The target was a JAB domain-containing protein from the bacterium *Lactiplantibacillus plantarum*; the chain modelled may be one domain of a longer protein. Other members of the JAB family include zinc-dependent proteases. The binder was a minibinder of 76 residues, a small chain made mostly of helices. All the structures here, and every gain or loss in binding described, came from a structure prediction model; none was measured in a laboratory.

Target sequence: MGQVYGSEQLGAVLARDFANLEQEQLQLLCLDTKNQVIKRQVFFQGTLNSCPAQPREIIKVALTTPTARVVIAHNHPSGDVTPSKKDVEFTKRLQLACELMGLPLLDSFIIGVNDYFSFAEQGVLNCNTDS

Starting binder sequence: QSLFSISMEFFRRVREAVHRAMHATGEEQDESIEELERLIERLESSGGENSEFIKFLVEILKLALEVLRERRRRRR

Predicted starting complex, target first:
């Protein structure tokens, strides 16, 4: 996973790494100032009845290392990478929380089987905001 | 536009307060924690017209306080 060069490179790596997961899993990638991945944390492995991946928990983990910026990714086991309304709302809430805490959210990915959706590529992450 | 402008200006001010607090050291860290505590009290006491945006800011300010209190505890 090492060095992040851009959303296409990272999306391809994540599509491979998330391959064959049967349940939704969210991962936090903590990047240093050189866009090296210095920490990867898996959140929630639960079923439909729990969702522990809240912005505050994600940020607390990111602050355990010298993190300059973060990326999140989660898979849709169905293979459909279209973000749900909840995915968009969560990502936007996380983005604002990260901004307040000085940990810019570089991107959010939804991973399918051989496919990904990048919020940054599609302009969803920075809608009507500047940074 | 004025309502949107007020919300974004206020967000920026909150962000700056958190930024100062997260970079404070020594005695400034304690002062910054108290500043954030007062800000939370003000926002919660404005209550009757709470927007979801204000509730979100309070949630994040409480996260910032938790982080700063943990850092203070480690510093001893």
């Amino acid at each position: 996973m090492g060095q992040v060069y851009g959303s296409e490179q990272l999306g391809a790596v994540l599509a491979r790494d998330f391959a064959n997961l049967e349940q939704e899993q969210l991962q936090l990638l903590c990047l240093d100032t050189k866009n090296q991945v210095i920490k990867r944390q898996v959140f929630f492995q639960g079923t439909l009845n729990s969702c522990p991946a809240q912005p505050r928990e994600i940020i607390k983990v990111a602050l355990t290392t010298p993190t300059a910026r973060v990326v999140i990714a989660h898979n849709h086991p169905s293979g459909d990478v279209t973000p749900s309304k909840k995915d968009v709302e969560f990502t936007k809430r996380l983005q604002l929380a990260c901004e307040l805490m000085g940990l810019p959210l570089l991107d959010s990915f939804i991973i399918g089987v051989n496919d990904y959706f990048s919020f940054a590529e599609q302009g969803v992450l920075n809608c009507n905001t500047d940074s | 536009q004025s309502l949107f402008s007020i919300s974004m200006e206020f967000f920026r001010r909150v962000r700056e307060a958190v930024h100062r607090a997260m970079h404070a050291t020594g005695e400034e860290q304690d002062e910054s924690i108290e500043e954030l505590e007062r800000l939370i009290e003000r926002l919660e006491s404005s209550g009757g017209e709470n927007s979801e945006f204000i509730k979100f800011l309070v949630e994040i300010l409480k996260l910032a306080l938790e982080v700063l209190r943990e850092r203070r505890r480690r510093r001893r």

The site lay on target helices and mixed two kinds of surface. Its greasy part was formed by target residues Ile59, Leu63, Ala97, Leu100 and Met101. Around it stood charged target residues: Arg56, Lys60 and Arg93, all positive, and Glu99, negative.

The starting design met this surface with its helices 1 and 3. From helix 1, binder Phe11, Val14, Val18 and Met22 supplied nonpolar contacts, and binder Arg15 formed a salt bridge with target Glu99. From helix 3, binder Phe56, Ile60, Leu63, Ala64 and Val67 covered more of the greasy surface, while binder Glu66 paired with target Arg56. This was the first working design, the one against which each new variant was compared until another replaced it.

## Variant 1: R15K

This substitution exchanged one positive side chain for another on binder helix 1. Predicted binding was unchanged, and the working design stayed as it was. Arg15 had touched target Glu99 and Leu100 and formed a salt bridge with Glu99; Lys15 did all of this too. The likely reason is that the position needs a positive charge opposite Glu99, which either residue provides.

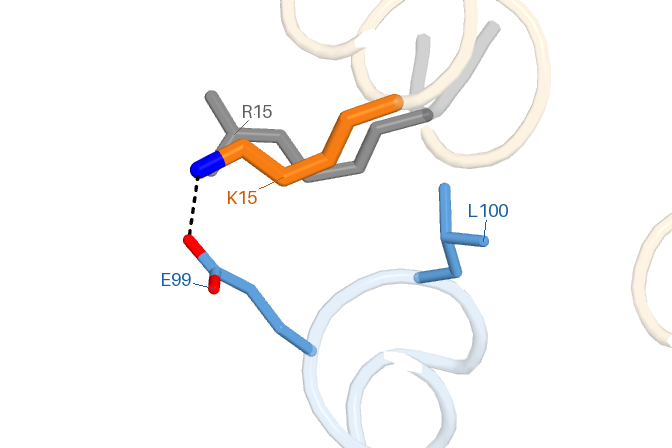
R15K on binder helix 1, with the old side chain in gray, the new one in orange, and target residues Glu99 and Leu100 in blue. The close-ups each come from a single predicted structure, whose polar contacts are dashed; a bond that most other predictions lack is treated as absent in the text.

## Variant 2: L57S

Here a greasy residue on binder helix 3 became a small polar one. The variant came out level with the working design in predicted binding, and was not carried forward. Leu57 had only grazed target Leu100, whereas Ser57 rested against it. The whole binder also shifted: Arg15, Leu61 and Val67 gained contacts with target Gly102, Met101 and Lys60, while Phe11 and Arg15 lost contact with Glu99, and Val14 with Leu100. Gains and losses may have offset each other.

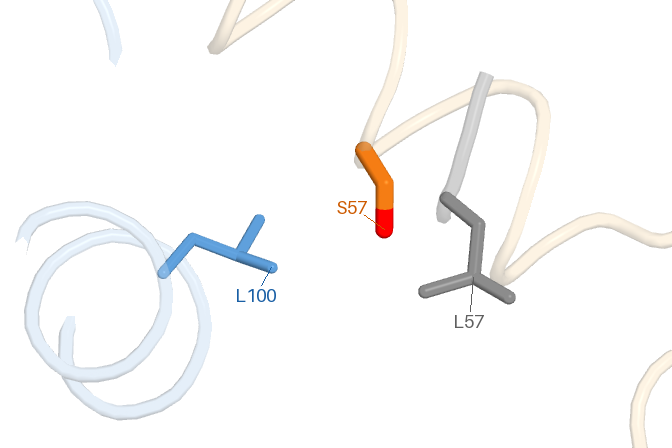
L57S on binder helix 3, shown beside target Leu100.

## Variant 3: F56L

An aromatic ring on binder helix 3 was replaced by a smaller, branched aliphatic chain. Predicted binding was improved, and Leu56 entered the working design. Phe56 had touched target Arg93 and Ala97; Leu56 kept Arg93 and met Leu96 instead of Ala97. Elsewhere, binder Met8 reached target Thr129, Leu57 settled on Leu100, and Glu59 came against Arg56. The smaller side chain perhaps allowed a closer fit around it.

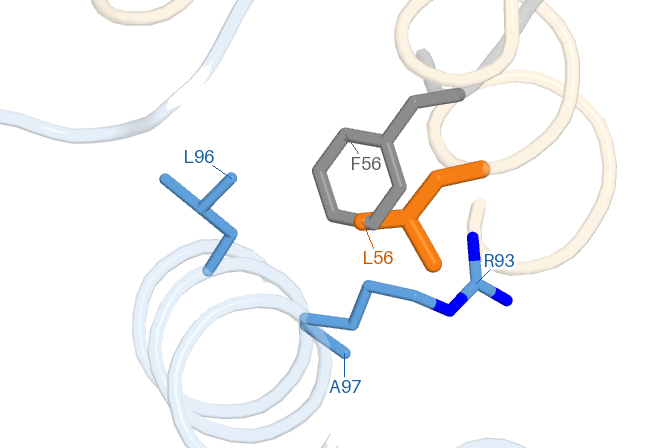
F56L on binder helix 3, with target residues Arg93, Leu96 and Ala97.

## Variant 4: E34A

This substitution removed a negative charge from binder helix 2. It left predicted binding unchanged, so Glu34 was kept. Neither Glu34 nor Ala34 had a lasting contact with the target, which fits the result. The contact between binder Met8 and target Thr129 disappeared in this variant, at no evident cost.

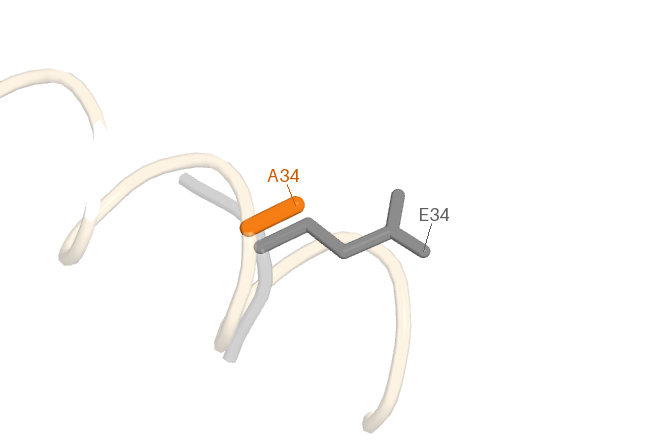
E34A on binder helix 2, where no target residue lies close enough to be drawn.

## Variant 5: R15Q

Position 15 was changed again, this time to a side chain that is polar but uncharged. Predicted binding was reduced, and Arg15 was retained. Gln15 still touched target Leu100 and made a hydrogen bond to the backbone of Glu99, but the salt bridge with Glu99 was gone. Binder Met8 also lost Thr129. Since lysine had been tolerated here, the missing positive charge is the likeliest cause.

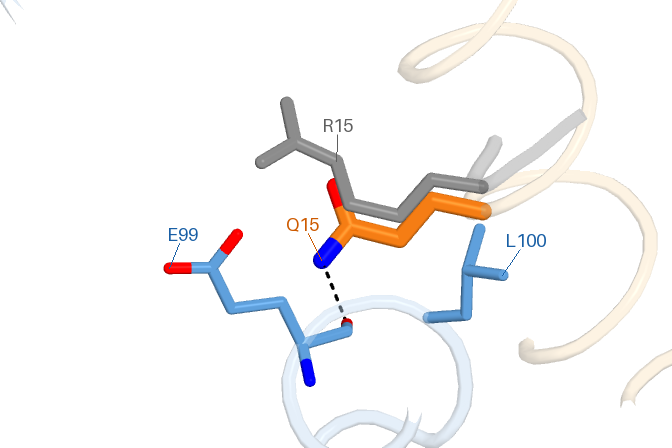
R15Q on binder helix 1, with target residues Glu99 and Leu100.

## Variant 6: L63D

A greasy residue on binder helix 3 gave way to a negatively charged one. The result was a large reduction in predicted binding, and the working design kept Leu63. That leucine had lain against target Arg56, Ile59 and Lys60. Asp63 formed a salt bridge with Arg56, but it also sat near the like charge of target Glu57. The binder shifted, losing Met8 from Thr129 and Phe11 from Leu96 and Glu99, while Val18, Met22 and Val67 gained contacts. One new ion pair probably could not repay the loss of a nonpolar side chain here.

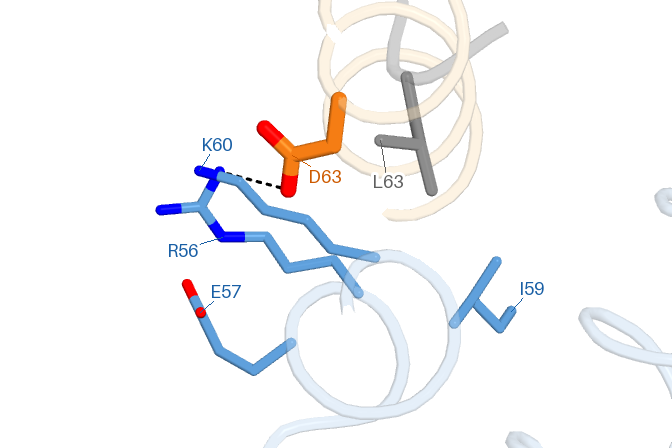
L63D on binder helix 3, with target residues Arg56, Glu57, Ile59 and Lys60.

## Variant 7: F11W

On binder helix 1, one aromatic residue was exchanged for a larger one. Predicted binding was reduced, and Phe11 stayed. It had touched target Leu96, Glu99 and Leu100; Trp11 kept the two leucines but lost Glu99. The larger ring system may simply have been too big for the space.

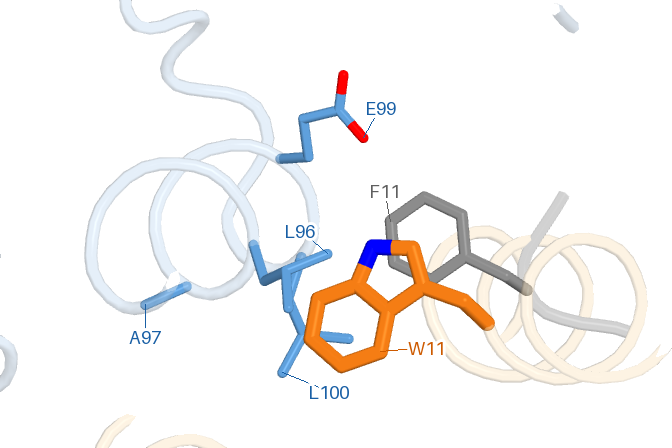
F11W on binder helix 1, with target residues Leu96, Ala97, Glu99 and Leu100.

## Variant 8: E59K

This substitution reversed the charge at a position on binder helix 3. The variant fell behind the working design in predicted binding and was set aside. Glu59 had rested against target Arg56 and formed a salt bridge with target Arg93. Lys59 held no lasting contact with the target, and binder Met8 lost Thr129 as well. A positive side chain was probably repelled by the two arginines.

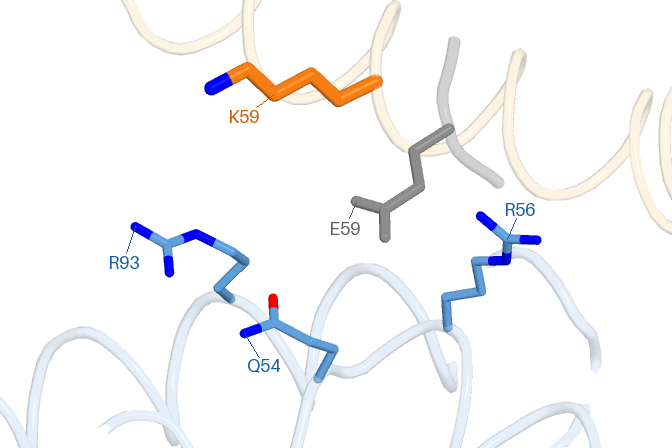
E59K on binder helix 3, with target residues Gln54, Arg56 and Arg93.

## Variant 9: L57I

Leucine and isoleucine are isomers, so this change on binder helix 3 altered the shape of the side chain but not its greasy character. Predicted binding was improved, and Ile57 joined Leu56 in the working design. The contacts do not explain the gain: Leu57 had rested on target Leu100, while Ile57 made only slight contact with it.

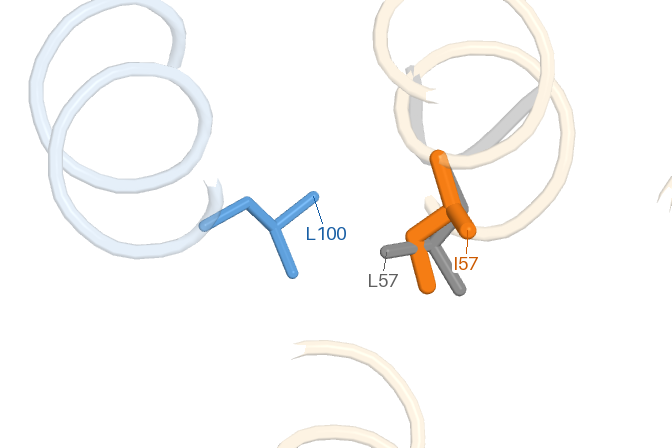
L57I on binder helix 3, shown beside target Leu100.

## Variant 10: L63M

Position 63 was revisited with a nonpolar side chain that is longer and unbranched. The substitution reduced predicted binding, and Leu63 was kept. Met63 held on to target Arg56 and Ile59 but lost Lys60. The binder also shifted, bringing its Val67 against target Leu63. Greasiness alone was evidently not enough; the shape of leucine seems to matter as well.

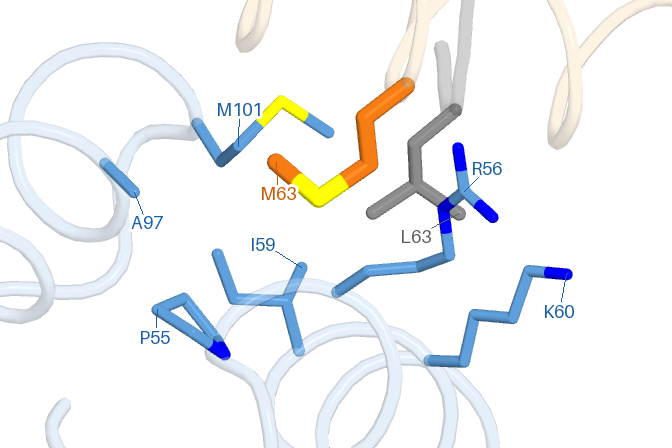
L63M on binder helix 3, with target residues Pro55, Arg56, Ile59, Lys60, Ala97 and Met101.

## Variant 11: F11M

The aromatic ring at position 11 of the binder was replaced by a flexible, nonpolar chain. Predicted binding was reduced, and Phe11 again remained in place. Of its three target partners, Leu96, Glu99 and Leu100, Met11 kept only Leu100. The lost contacts suggest that a flexible chain did not fill the space that the phenylalanine ring had occupied.

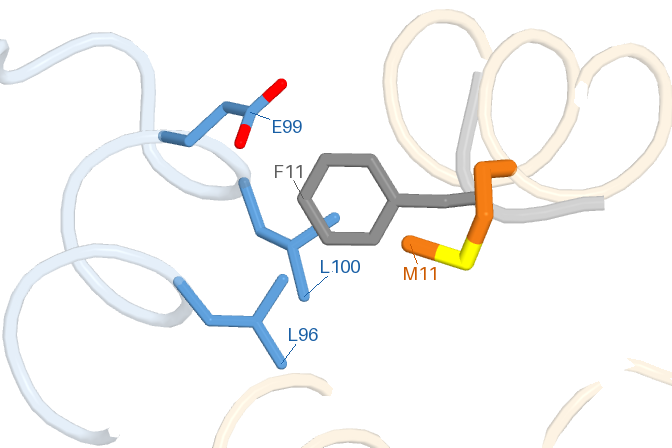
F11M on binder helix 1, with target residues Leu96, Glu99 and Leu100.

## Variant 12: E59Q

Glutamine is close to glutamate in size but carries no charge. Putting it at position 59 of the binder left predicted binding unchanged, and the working design kept Glu59. The salt bridge with target Arg93 was lost, and Gln59 made only light contact with Arg56. Binder Leu56 gained target Pro55, which may have compensated. Losing the negative charge was thus tolerated, whereas reversing it with lysine had not been.

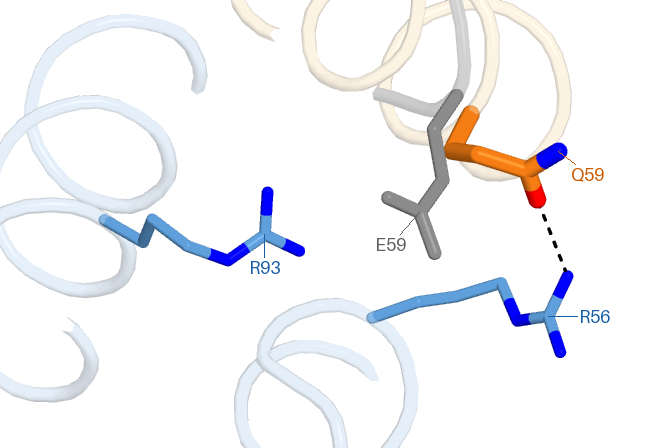
E59Q on binder helix 3, with target residues Arg56 and Arg93.

## Variant 13: R12A

This substitution cut a long, positive side chain on binder helix 1 down to a small one. It made no real difference to predicted binding, and Arg12 was kept. Neither Arg12 nor Ala12 held a lasting contact with the target, so little change was to be expected.

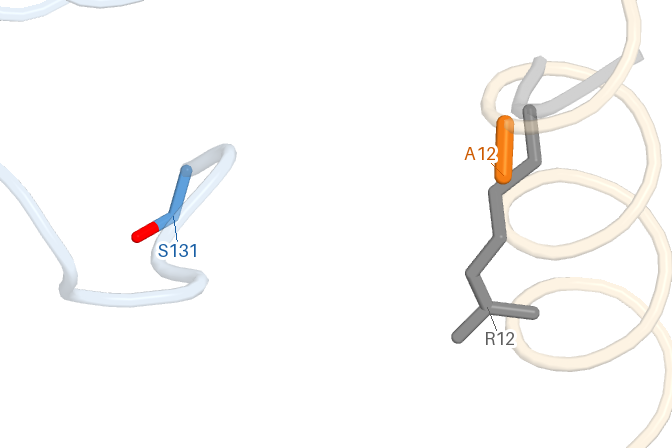
R12A on binder helix 1, with target Ser131 nearby.

## Variant 14: E59Y

A bulky aromatic residue took the place of glutamate at position 59 of the binder. Predicted binding was greatly reduced, and Glu59 was retained. Tyr59 lost the salt bridge with target Arg93 and only skimmed Gln54, Pro55 and Arg56. Because glutamine had also lost that salt bridge without harm, the bulk of tyrosine is the more likely culprit.

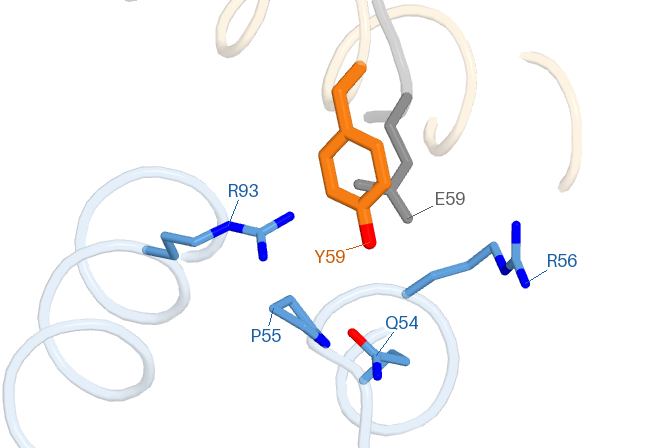
E59Y on binder helix 3, with target residues Gln54, Pro55, Arg56 and Arg93.

## Variant 15: I60M

On binder helix 3, a branched side chain was exchanged for a longer, more flexible one. This improved predicted binding, and Met60 was carried forward with Leu56 and Ile57. Ile60 had touched target Ala97, Leu100 and Met101; Met60 kept all three and added Arg56. Nearby, binder Leu56 traded Leu96 for Ala97, Leu63 gained Met101, and Met22 lost Met101. The longer chain's extra reach is a plausible source of the gain.

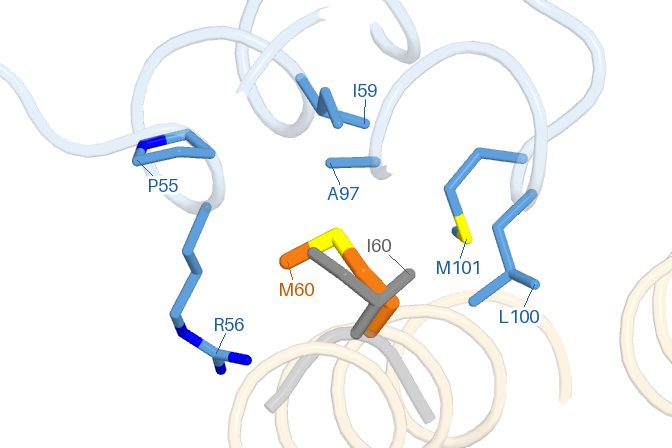
I60M on binder helix 3, with target residues Pro55, Arg56, Ile59, Ala97, Leu100 and Met101.

## Variant 16: M60Y

The new methionine was in turn replaced by a rigid aromatic residue. Predicted binding was greatly reduced, and Met60 stayed. Tyr60 touched target Pro55, Arg56, Ile59, Ala97 and Leu100, but lost Met101. Its neighbors were disturbed: binder Leu56 gave up Arg93 and Ala97 for Leu96, and Glu59 lost Arg56. The ring was probably too bulky and stiff for this spot, even though it touched more residues than methionine had.

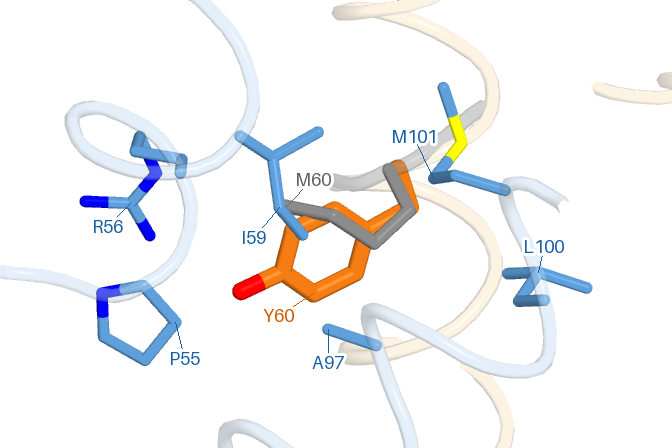
M60Y on binder helix 3, with target residues Pro55, Arg56, Ile59, Ala97, Leu100 and Met101.

## Variant 17: A64I

A small residue on binder helix 3 was enlarged to a branched, greasy one. Predicted binding was reduced, so Ala64 was kept. Both Ala64 and Ile64 touched target Met101, but with isoleucine in place binder Leu63 lost its own contact with that residue. The added bulk may have crowded a tight spot.

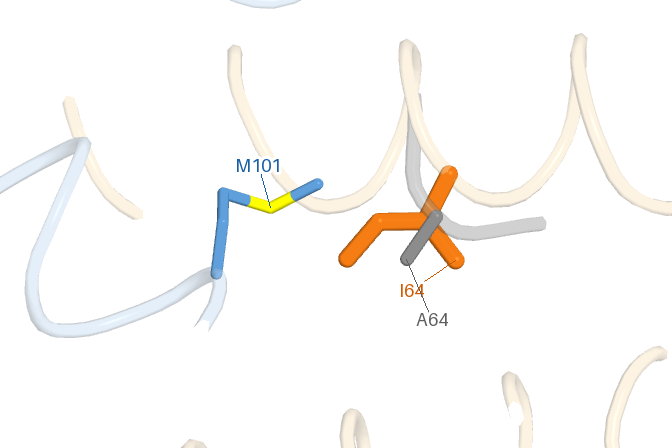
A64I on binder helix 3, shown beside target Met101.

## Variant 18: F4K

Near the start of binder helix 1, a greasy aromatic residue was replaced by a positively charged one. Predicted binding was unchanged, and Phe4 was kept. Neither side chain had a lasting contact with the target. Binder Leu56 gained target Leu96, with no visible benefit.

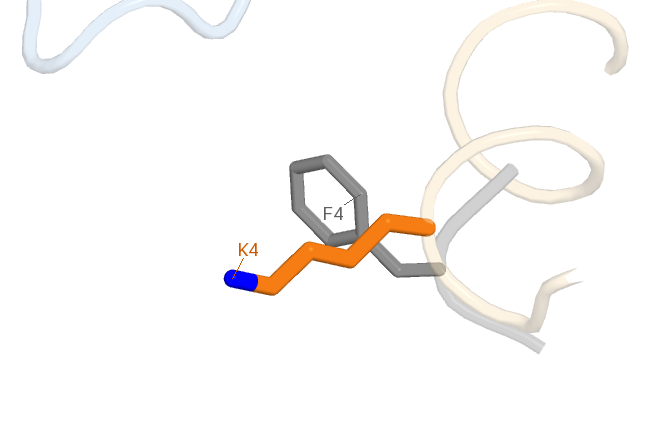
F4K on binder helix 1, where no target residue lies close enough to be drawn.

## The final design

The best design overall was the one carrying F56L, L57I and I60M, and its predicted binding was greatly improved over the starting design. The model placed this interface with confidence.

Final binder sequence: QSLFSISMEFFRRVREAVHRAMHATGEEQDESIEELERLIERLESSGGENSEFIKLIVEMLKLALEVLRERRRRRR

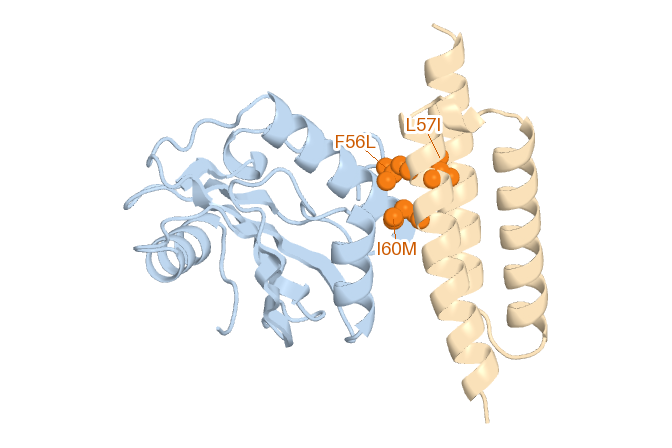
The whole final complex, with the target in pale blue, the binder in pale orange, and the side chains that differ from the start as orange spheres.

## What this target wants from a binder

The predictions favor two binder helices that lay nonpolar side chains over target Leu96, Ala97, Leu100 and Met101, with charged residues matched to the target's own charges around them.

On helix 1, position 11 favored phenylalanine; both a larger aromatic and a flexible chain did worse. Position 15 favored a positive charge facing target Glu99, from either arginine or lysine.

On helix 3, position 56 favored leucine over phenylalanine, and position 60 favored methionine, with isoleucine weaker and tyrosine far worse. Position 63 favored leucine, position 64 a small alanine. Position 57 favored isoleucine, for reasons the contacts leave open. At position 59, between target Arg56 and Arg93, glutamate and glutamine were predicted to serve equally well.

What the predictions disfavor is a positive charge beside those arginines, a negative charge in place of Leu63, and added bulk at positions 11, 59, 60 and 64. Positions 4, 12 and 34, which do not hold the target, appeared free to vary, at least for the single change tried at each. Number of contacts was a poor guide by itself: Tyr60 touched more residues and fared far worse, while Ile57 touched less and fared better.